# Mutating an antibody Fv against a DUF3622 domain-containing protein

The target was a DUF3622 domain-containing protein from Pseudomonadota.

Target sequence: MSKTKKFSTQVLEDNGSWKAEIHRKVTAKTTTVSKAQDGFSTEQEAQDWAEAELQLFMKQLNERNKQRNQQRA

Starting Fv, numbered sequentially along each chain: VH: QVQLVQSGAEVKKPGASVKVSCKASGYTFTDSYMHWVRQAPGQGLEWMGYISPKSGYASYHQNFKDRVTMTRDTSISTAYMELSRLRSDDTAVYYCARKPINSGAGGTLDIWGQGTTVTVSS VL: DIVMSQSPSSLSASVGDRVTITCKSSQSLFDSDLDLNALAWYQQKPGKSPKLLIYWADKLESGVPDRFSGSGSGTDFTLTISSLQPEDFATYYCQQFSDLPTFGQGTKLEIK

In silico complex, binder last:
């Protein structure tokens, strides 16, 4: 999609349950975990959580960026 | 208009269970989390957990983990919280509150139900 | 859990006064990806459900009078009412949403 994708999601199986993580790209080779939750019963539950949390985060980022652009104008 | 309407007051004996409903209207039910928060008489707010209406996944605070079940029925836009093995210190007003995903106030509890008083007494 | 401590537990003030309420968290609420602090303020009047006033520490919720404002960052936050009105008699709660939600114990504001 975008070559500037800084945030992404990952879902991992962990000891019979699922974990969801939001990742932030720090360098071309490294990422950090921005937010995580474990204890999901299914992969789909973890994926749905990750999608919702990324959407929530991106909404706040877009609102912040809008405010900054209005201040510059 | 966004609204959360909860079921009516309940009086229970110790050891019983209570199931409180929360019907949502005015927004797409699956586009928000539903949180449950309680308030004992004269006390502050205590977070209990949340449910994702989209997936049905629920996450509970450790203090309630073994006694609470949160469910929903998306066909009628209704969330439920059931608390079992009630004791007198579970006497409280129980609120549902939504956490929107797609709004400027996302991440917060922007709309609350009217509260459901649950009284647990012998 | 992140512990939220409010100060004072209660206060009395007169109509027209400037009132400040503080909230301190046991961990930083700063989100370095958003440059925002995950802190909300709620107002609760007797017999009513809580009402969102402030989100992301300093952003005013729609329909909330502009005499309310929020400030602070990291672990220290303040709610200010610039000119107290009779309808502001209530209990105020801070709440963090950096992790699993937790609330301050509340600050009861009484009118002298």
């Amino acid at each position: 999609m975008s070559k500037t994708k800084k945030f992404s999601t990952q879902v991992l199986e962990d000891n019979g349950s699922w974990k969801a993580e939001i990742h932030r790209k720090v360098t071309a080779k490294t990422t950090t975990v921005s937010k995580a939750q474990d204890g999901f019963s299914t992969e789909q539950e973890a994926q749905d959580w990750a999608e919702a949390e990324l959407q929530l985060f991106m909404k706040q980022l877009n609102e912040r960026n809008k405010q900054r652009n209005q201040q510059r104008a | 208009q966004v609204q959360l309407v909860q079921s009516g007051a309940e009086v229970k004996k110790p050891g019983a269970s209570v199931k409180v409903s929360c019907k949502a209207s005015g927004y797409t039910f699956t586009d928000s989390y539903m949180h449950w928060v309680r308030q004992a008489p004269g006390q502050g707010l205590e977070w209990m957990g949340y449910i994702s209406p989209k997936s049905g996944y629920a996450s509970y605070h450790q203090n309630f983990k073994d006694r609470v079940t949160m469910t929903r029925d998306t066909s009628i836009s209704t969330a439920y919280m059931e608390l079992s093995r009630l004791r007198s210190d579970d006497t409280a007003v129980y609120y549902c509150a939504r956490k929107p995903i797609n709004s400027g106030a996302g991440g917060t509890l922007d709309i609350w139900g009217q509260g459901t008083t649950v009284t647990v007494s012998s | 859990d992140i512990v939220m401590s409010q100060s004072p537990s209660s206060l009395s003030a007169s109509v027209g006064d400037r009132v400040t309420i503080t909230c301190k968290s046991s961990q930083s609420l700063f989100d370095s990806d958003l440059d925002l602090n995950a802190l909300a303020w709620y107002q609760q009047k007797p017999g009513k459900s809580p009402k969102l006033l402030i989100y992301w520490a300093d952003k005013l919720e729609s329909g909330v009078p502009d005499r309310f404002s929020g400030s602070g960052s990291g672990t220290d936050f303040t709610l200010t009412i610039s000119s107290l009105q009779p309808e502001d008699f209530a209990t105020y709660y801070c709440q963090q949403f950096s992790d699993l939600p937790t609330f301050g114990q509340g600050t009861k504001l009484e009118i002298k």

All structures and outcomes described here were computed, so they are plausible predictions that no measurement has confirmed.

## 1. Light Leu34→Gly

Light Leu34→Gly gave a poorer predicted binder than its parent, the starting design. In CDR-L1, the leucine had rested against target Phe57, Gln60 and Leu61, while its backbone formed a hydrogen bond with target Arg64. With glycine, the Fv could not be placed reliably on the target.

Glycine can still make backbone hydrogen bonds, but it has no side chain to cover a hydrophobic patch on a helix. The loss probably reflected that missing cover, perhaps along with a more flexible loop. The parent was kept.

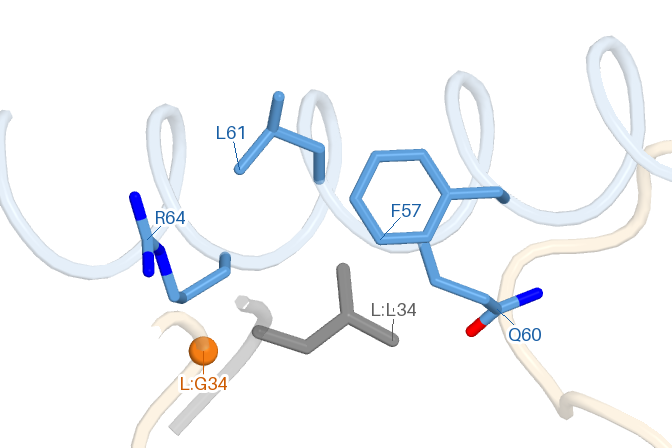
Light Leu34→Gly, overlaid on the parent's pose near target Phe57, Gln60, Leu61 and Arg64, with the old side chain in gray, the new residue in orange and the target's residues in blue. Only one of the repeated predictions is pictured each time, with dashes for its possible hydrogen bonds; only those that persist from model to model count as bonds in the text.

## 2. Heavy Ser59→Tyr

Heavy Ser59→Tyr was predicted to weaken binding. This CDR-H2 serine had only grazed target Gln37, and the tyrosine candidate had no dependable binding arrangement.

Since the serine had little contact to lose, the contacts did not explain the result. One possibility is that the much larger ring crowded the target strand around Gln37 or disturbed its own loop. The mutation was discarded.

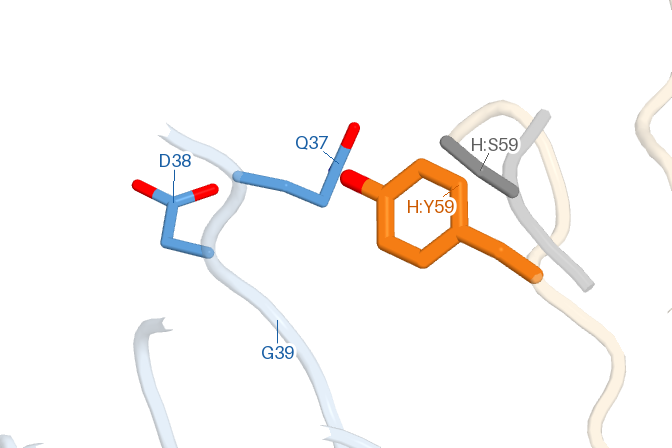
Heavy Ser59→Tyr beside target Gln37, Asp38 and Gly39.

## 3. Heavy Tyr57→Arg

Heavy Tyr57→Arg brought a predicted loss. The tyrosine, also in CDR-H2, had formed hydrogen bonds with target Gln37 and the backbone of target Asp38, and had lain against target Gly39, Phe40 and Glu45. The candidate's complex was too uncertain for any contacts to be assigned to the arginine.

Arginine can donate hydrogen bonds and might have paired with target Glu45, but its long, flexible chain is a poor substitute for a rigid ring. This surface, formed by a strand and a neighboring helix, appeared to prefer an aromatic partner. The starting design remained the parent.

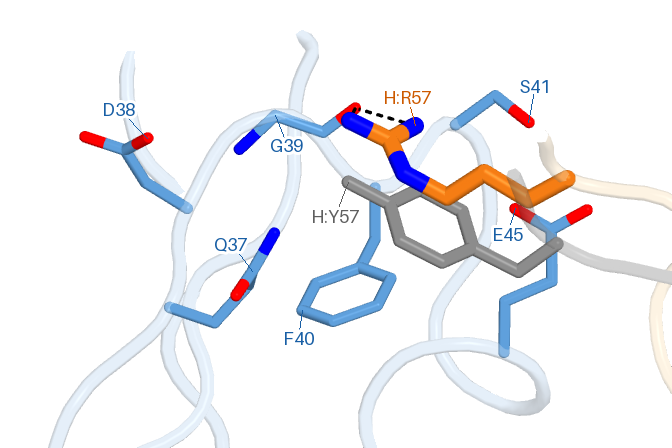
Heavy Tyr57→Arg with target Gln37, Asp38, Gly39, Phe40 and Glu45.

## 4. Heavy Gly104→Ser

Heavy Gly104→Ser produced a large predicted gain. The CDR-H3 glycine had made only glancing contact with target Lys59, Gln60 and Glu63, whereas the serine formed a hydrogen bond to target Gln60 through its own backbone. Elsewhere, hydrogen bonds disappeared between heavy Tyr50 and target Gln37 and between light Lys59 and target Gln67.

Because the new bond used the backbone, the side chain may have acted indirectly. Serine allows fewer conformations than glycine and could have steadied the loop against the target helix. This candidate became the parent.

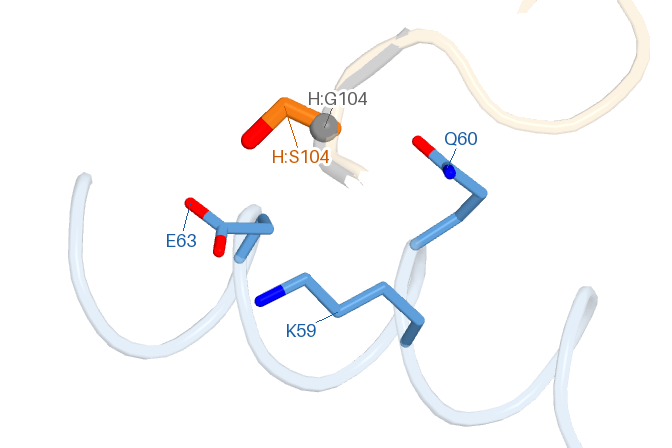
Heavy Gly104→Ser alongside target Lys59, Gln60 and Glu63.

## 5. Light Asp31→Leu

With light Asp31→Leu, the Fv was a much poorer predicted binder than the new parent. The CDR-L1 aspartate had scarcely reached target Phe57, yet its replacement left the complex without a well-defined arrangement.

Leucine might seem a natural partner for phenylalanine, and so slight an original contact could not account for the loss. Aspartate often shapes loops by accepting hydrogen bonds from nearby backbone, so it may have helped position the rest of CDR-L1. It was retained.

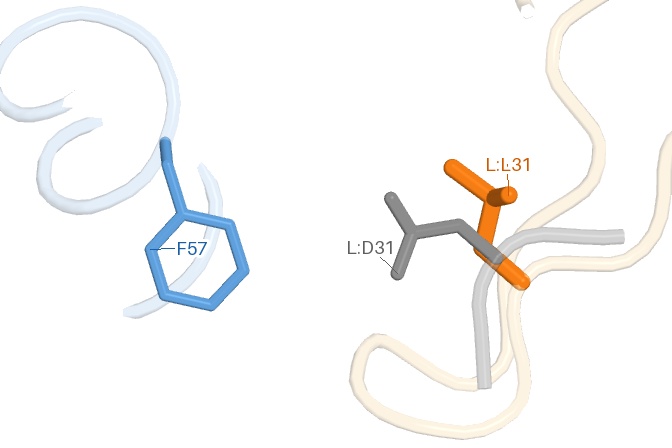
Light Asp31→Leu, overlaid on the parent's pose near target Phe57.

## 6. Light Asp35→Gly

Light Asp35→Gly was predicted to weaken binding greatly. In the parent, this CDR-L1 aspartate formed a salt bridge with target Arg64. The glycine candidate settled into no trustworthy position on the target.

The mutation removed a negative charge facing a basic stretch of target helix and probably loosened the loop as well. Either effect could have contributed, and the parent stayed unchanged.

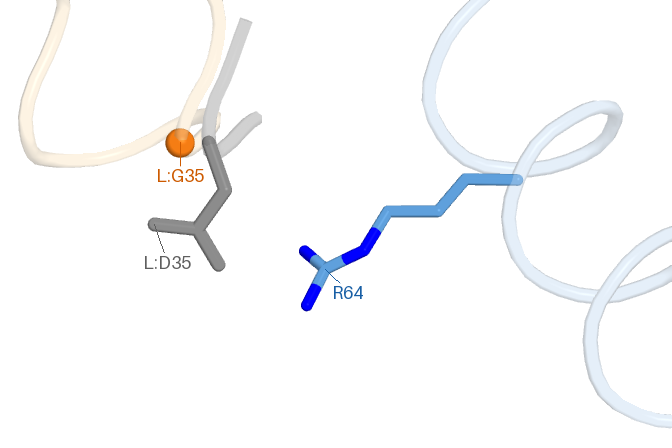
Light Asp35→Gly, superimposed on the parent's pose beside target Arg64.

## 7. Heavy Asn102→Trp

Heavy Asn102→Trp led to a large predicted loss. The CDR-H3 asparagine had just brushed target Lys59, and the placement of the tryptophan candidate was unreliable.

The contacts offered no clear cause, although the bulky indole may have been incompatible with the loop's binding conformation. As at heavy position 59, sparse contact was no guarantee that a larger residue would help. The asparagine stayed.

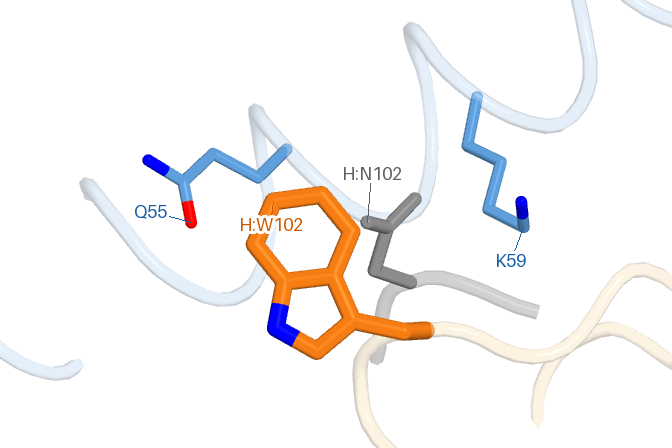
Heavy Asn102→Trp near target Gln55 and Lys59.

## 8. Heavy Ser55→Asn

Heavy Ser55→Asn made a far poorer predicted binder. The CDR-H2 serine had sat against target Glu45 and Asp48. Asparagine kept the first contact and formed a hydrogen bond with target Asp48, while heavy Tyr57 came to rest on target Gly39.

These apparently favorable changes did not explain the outcome. The larger amide may have strained the loop, or cost more to remove from water than its hydrogen bond repaid. The mutation was not carried forward.

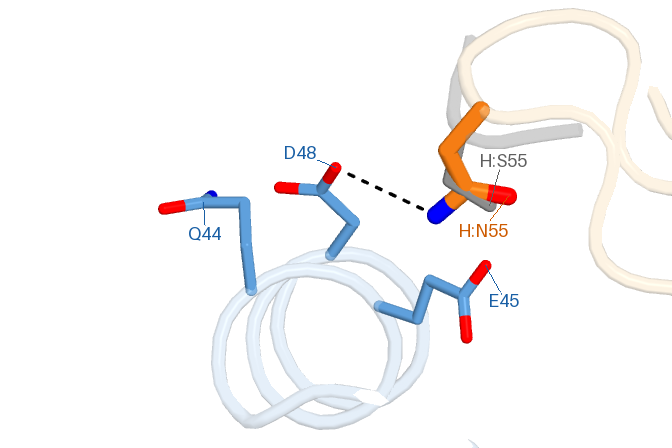
Heavy Ser55→Asn with target Gln44, Glu45 and Asp48.

## 9. Heavy Pro100→Glu

Heavy Pro100→Glu left predicted binding about the same. At this CDR-H3 position, proline and glutamate both made only marginal contact with target Leu56. Heavy Tyr50 regained its hydrogen bond to target Gln37, with no evident net benefit.

That a rigid ring could be exchanged for a flexible, charged chain suggested that this side chain contributed little to the interface. The parent kept its proline.

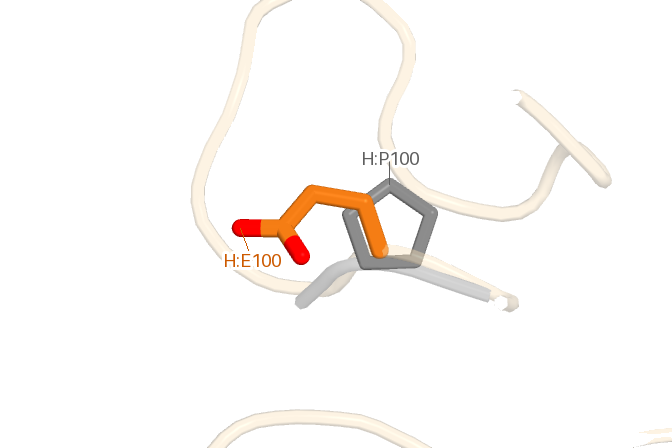
Heavy Pro100→Glu, with no target residue near enough to be drawn.

## 10. Heavy Tyr50→Trp + light Leu34→Phe

Together, heavy Tyr50→Trp + light Leu34→Phe were predicted to weaken binding sharply. Heavy Tyr50, in CDR-H2, had lightly touched target Gln37 and Trp49, while light Leu34 had fitted against target Phe57, Gln60 and Leu61. No reliable complex emerged for the candidate.

Both mutations added bulk, so crowding was plausible at either site, but their effects could not be separated. Neither was adopted.

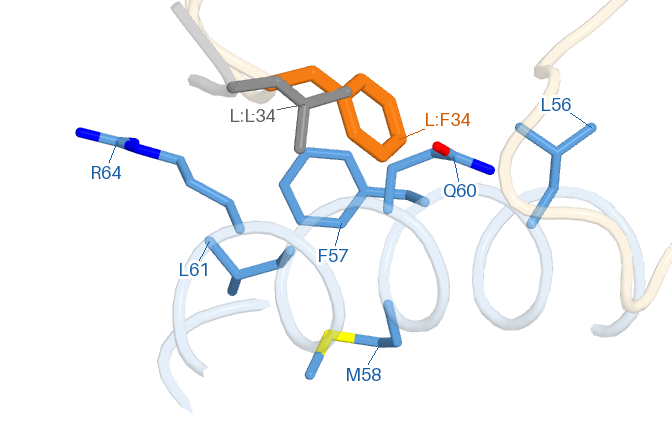
Light Leu34→Phe, overlaid on the parent's pose among target Leu56, Phe57, Gln60, Leu61 and Arg64.

## 11. Heavy Ser55→Gly + heavy Tyr57→Phe

The candidate carrying heavy Ser55→Gly + heavy Tyr57→Phe was a better predicted binder. Glycine only skimmed target Glu45 and Asp48, where serine had made closer contact. Phenylalanine preserved the ring's contacts with target Phe40 and Glu45 and, lacking the hydroxyl, leaned against target Gln37 instead of hydrogen bonding to it. Nearby, heavy Tyr50 gained a hydrogen bond to target Trp49, and heavy Pro53 met target Ala52. The salt bridge between light Asp35 and target Arg64 was lost in this model.

Trimming the side chains may have let CDR-H2 settle more comfortably. That reading agreed with the earlier losses from enlarging heavy position 55 and removing the ring at heavy position 57, although neither mutation could be credited alone. Both passed into the new parent.

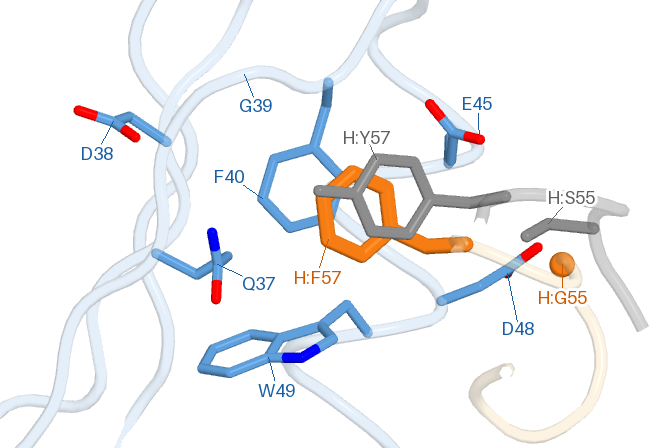
Heavy Ser55→Gly + heavy Tyr57→Phe with target Gln37, Phe40, Glu45, Asp48 and Trp49.

## 12. Heavy Lys54→Asn + light Leu34→Val

For heavy Lys54→Asn + light Leu34→Val, the result was a large predicted loss. The CDR-H2 lysine had lain against target Asp48, and the leucine against target Phe57, Gln60 and Leu61. How the mutated Fv would sit on the target was unresolved.

Asparagine removed length and positive charge beside an acidic residue, while valine, though hydrophobic, has a shorter reach than leucine. Either or both could have been responsible. The parent was retained.

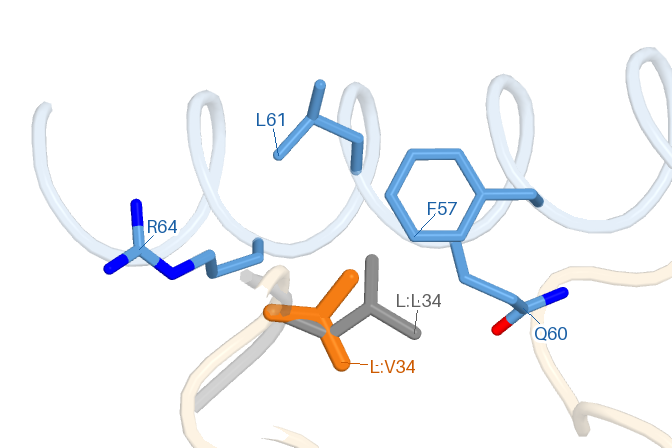
Light Leu34→Val, superimposed on the parent's pose near target Phe57, Gln60, Leu61 and Arg64.

## 13. Light Asp33→Glu + light Leu34→Gly

Light Asp33→Glu + light Leu34→Gly yielded a much poorer predicted binder. The CDR-L1 aspartate had nestled among target Phe7, Arg24 and Phe57, forming a salt bridge with the arginine. The adjacent leucine had covered target Phe57, Gln60 and Leu61. The candidate lacked a credible bound arrangement.

The glycine mutation had already been unfavorable alone in the starting design and probably contributed here. Glutamate conserved the charge, but whether its extra length did further harm was unknown. Both mutations were dropped.

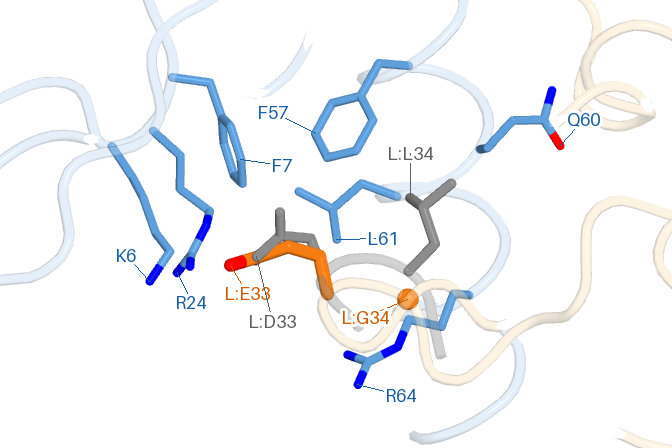
Light Asp33→Glu + light Leu34→Gly, overlaid on the parent's pose with target Phe7, Arg24, Phe57, Gln60, Leu61 and Arg64.

## 14. Heavy Ser52→Leu

Heavy Ser52→Leu was predicted to strengthen binding. The CDR-H2 serine had hardly reached target Trp49, whereas leucine pressed against both target Trp49 and Ala52. Around it, heavy Phe57 gained contact with target Trp49, and heavy Tyr33 replaced heavy Pro53 against target Ala52.

Leucine probably filled an underused space over this nonpolar part of the helix, joining the neighboring rings in a continuous hydrophobic surface. The candidate became the parent.

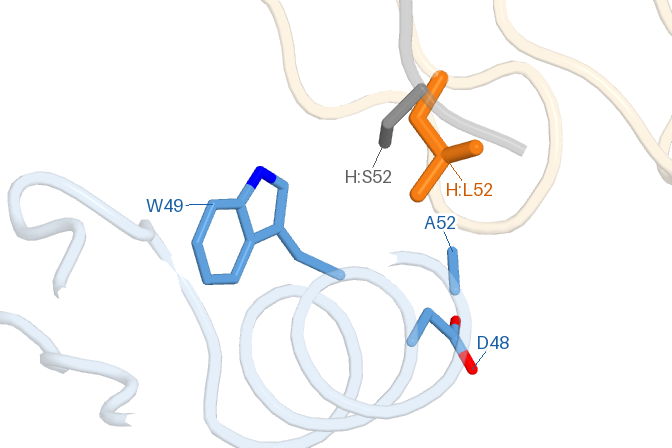
Heavy Ser52→Leu beside target Asp48, Trp49 and Ala52.

## 15. Heavy Leu52→Gly + heavy Ser103→Leu

Heavy Leu52→Gly + heavy Ser103→Leu caused a large predicted loss. Glycine gave up the contacts with target Trp49 and Ala52 and made no lasting ones of its own. In CDR-H3, the new leucine kept the serine's backbone hydrogen bond to target Gln60. Heavy Lys54 parted from target Asp48, and heavy Phe57 from target Gln37.

New contacts failed to compensate: heavy Tyr50 hydrogen bonded to target Gln37, heavy Pro53 returned to target Ala52, and heavy Lys99 formed a salt bridge with target Glu53. Uncovering the hydrophobic patch was a likely cause, though a cost at heavy position 103 could not be excluded. The parent was kept.

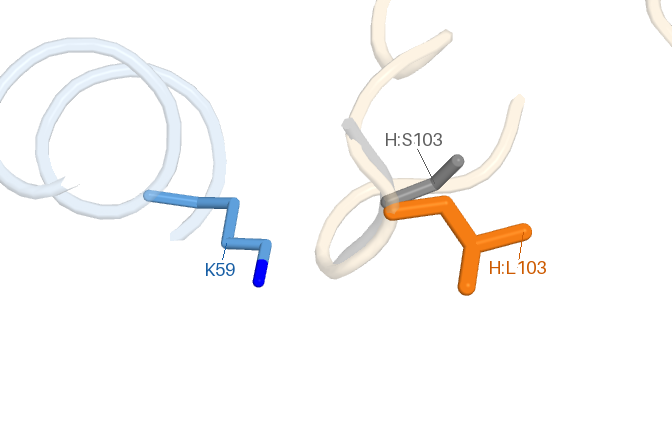
Heavy Ser103→Leu near target Lys59.

## The final design

The best design was candidate 14, which carried heavy Ser52→Leu + heavy Ser55→Gly + heavy Tyr57→Phe + heavy Gly104→Ser. It was a far better predicted binder than the start, and its interface was modelled with confidence.

Final sequence: VH: QVQLVQSGAEVKKPGASVKVSCKASGYTFTDSYMHWVRQAPGQGLEWMGYILPKGGFASYHQNFKDRVTMTRDTSISTAYMELSRLRSDDTAVYYCARKPINSSAGGTLDIWGQGTTVTVSS VL: DIVMSQSPSSLSASVGDRVTITCKSSQSLFDSDLDLNALAWYQQKPGKSPKLLIYWADKLESGVPDRFSGSGSGTDFTLTISSLQPEDFATYYCQQFSDLPTFGQGTKLEIK

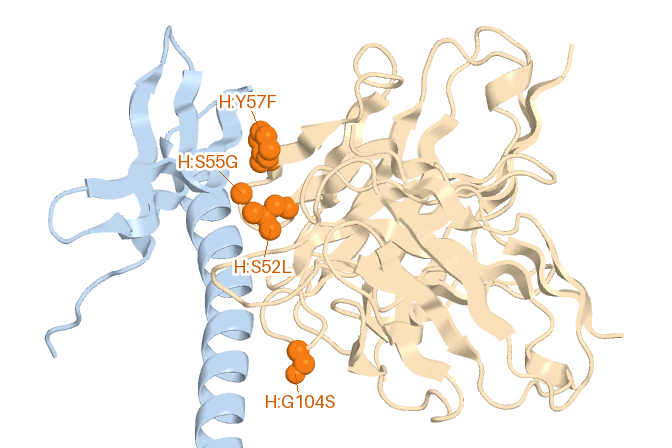
The whole final complex, with the target in pale blue, the Fv in pale orange and the side chains that differ from the start as orange spheres.

## What this target wants from a binder

Around target Phe40, Trp49 and Ala52, the predictions favored nonpolar cover from a leucine at heavy position 52 and an aromatic ring at heavy position 57, with a small residue at heavy position 55. In the final model, heavy Tyr33 and Tyr50 added hydrogen bonds to target Glu53 and Trp49, respectively, and heavy Lys54 lay against target Asp48.

Farther along the helix, the favored design set the hydrophobic heavy Ile101 against target Ala52, Gln55 and Leu56. It surrounded target Gln60 with hydrogen bonds from light Trp56 and the backbones of heavy Ser103 and Ser104. The latter serine, strongly preferred to glycine, also bonded to target Glu63.

In CDR-L1, the predictions favored a leucine flanked by acidic residues. Light Leu34 covered target Phe57 and Leu61, light Asp33 paired with target Arg24, and light Asp35 paired with target Arg64 and Arg68 in the final model.

The predictions argued against glycine at light position 34 or 35, arginine at heavy position 57 and asparagine at heavy position 55. They also disfavored the bulky replacements tried at the fringe of the interface, at light position 31 and heavy positions 59 and 102. Added hydrophobic bulk gave a predicted gain only where it met the nonpolar surface of target Trp49 and Ala52.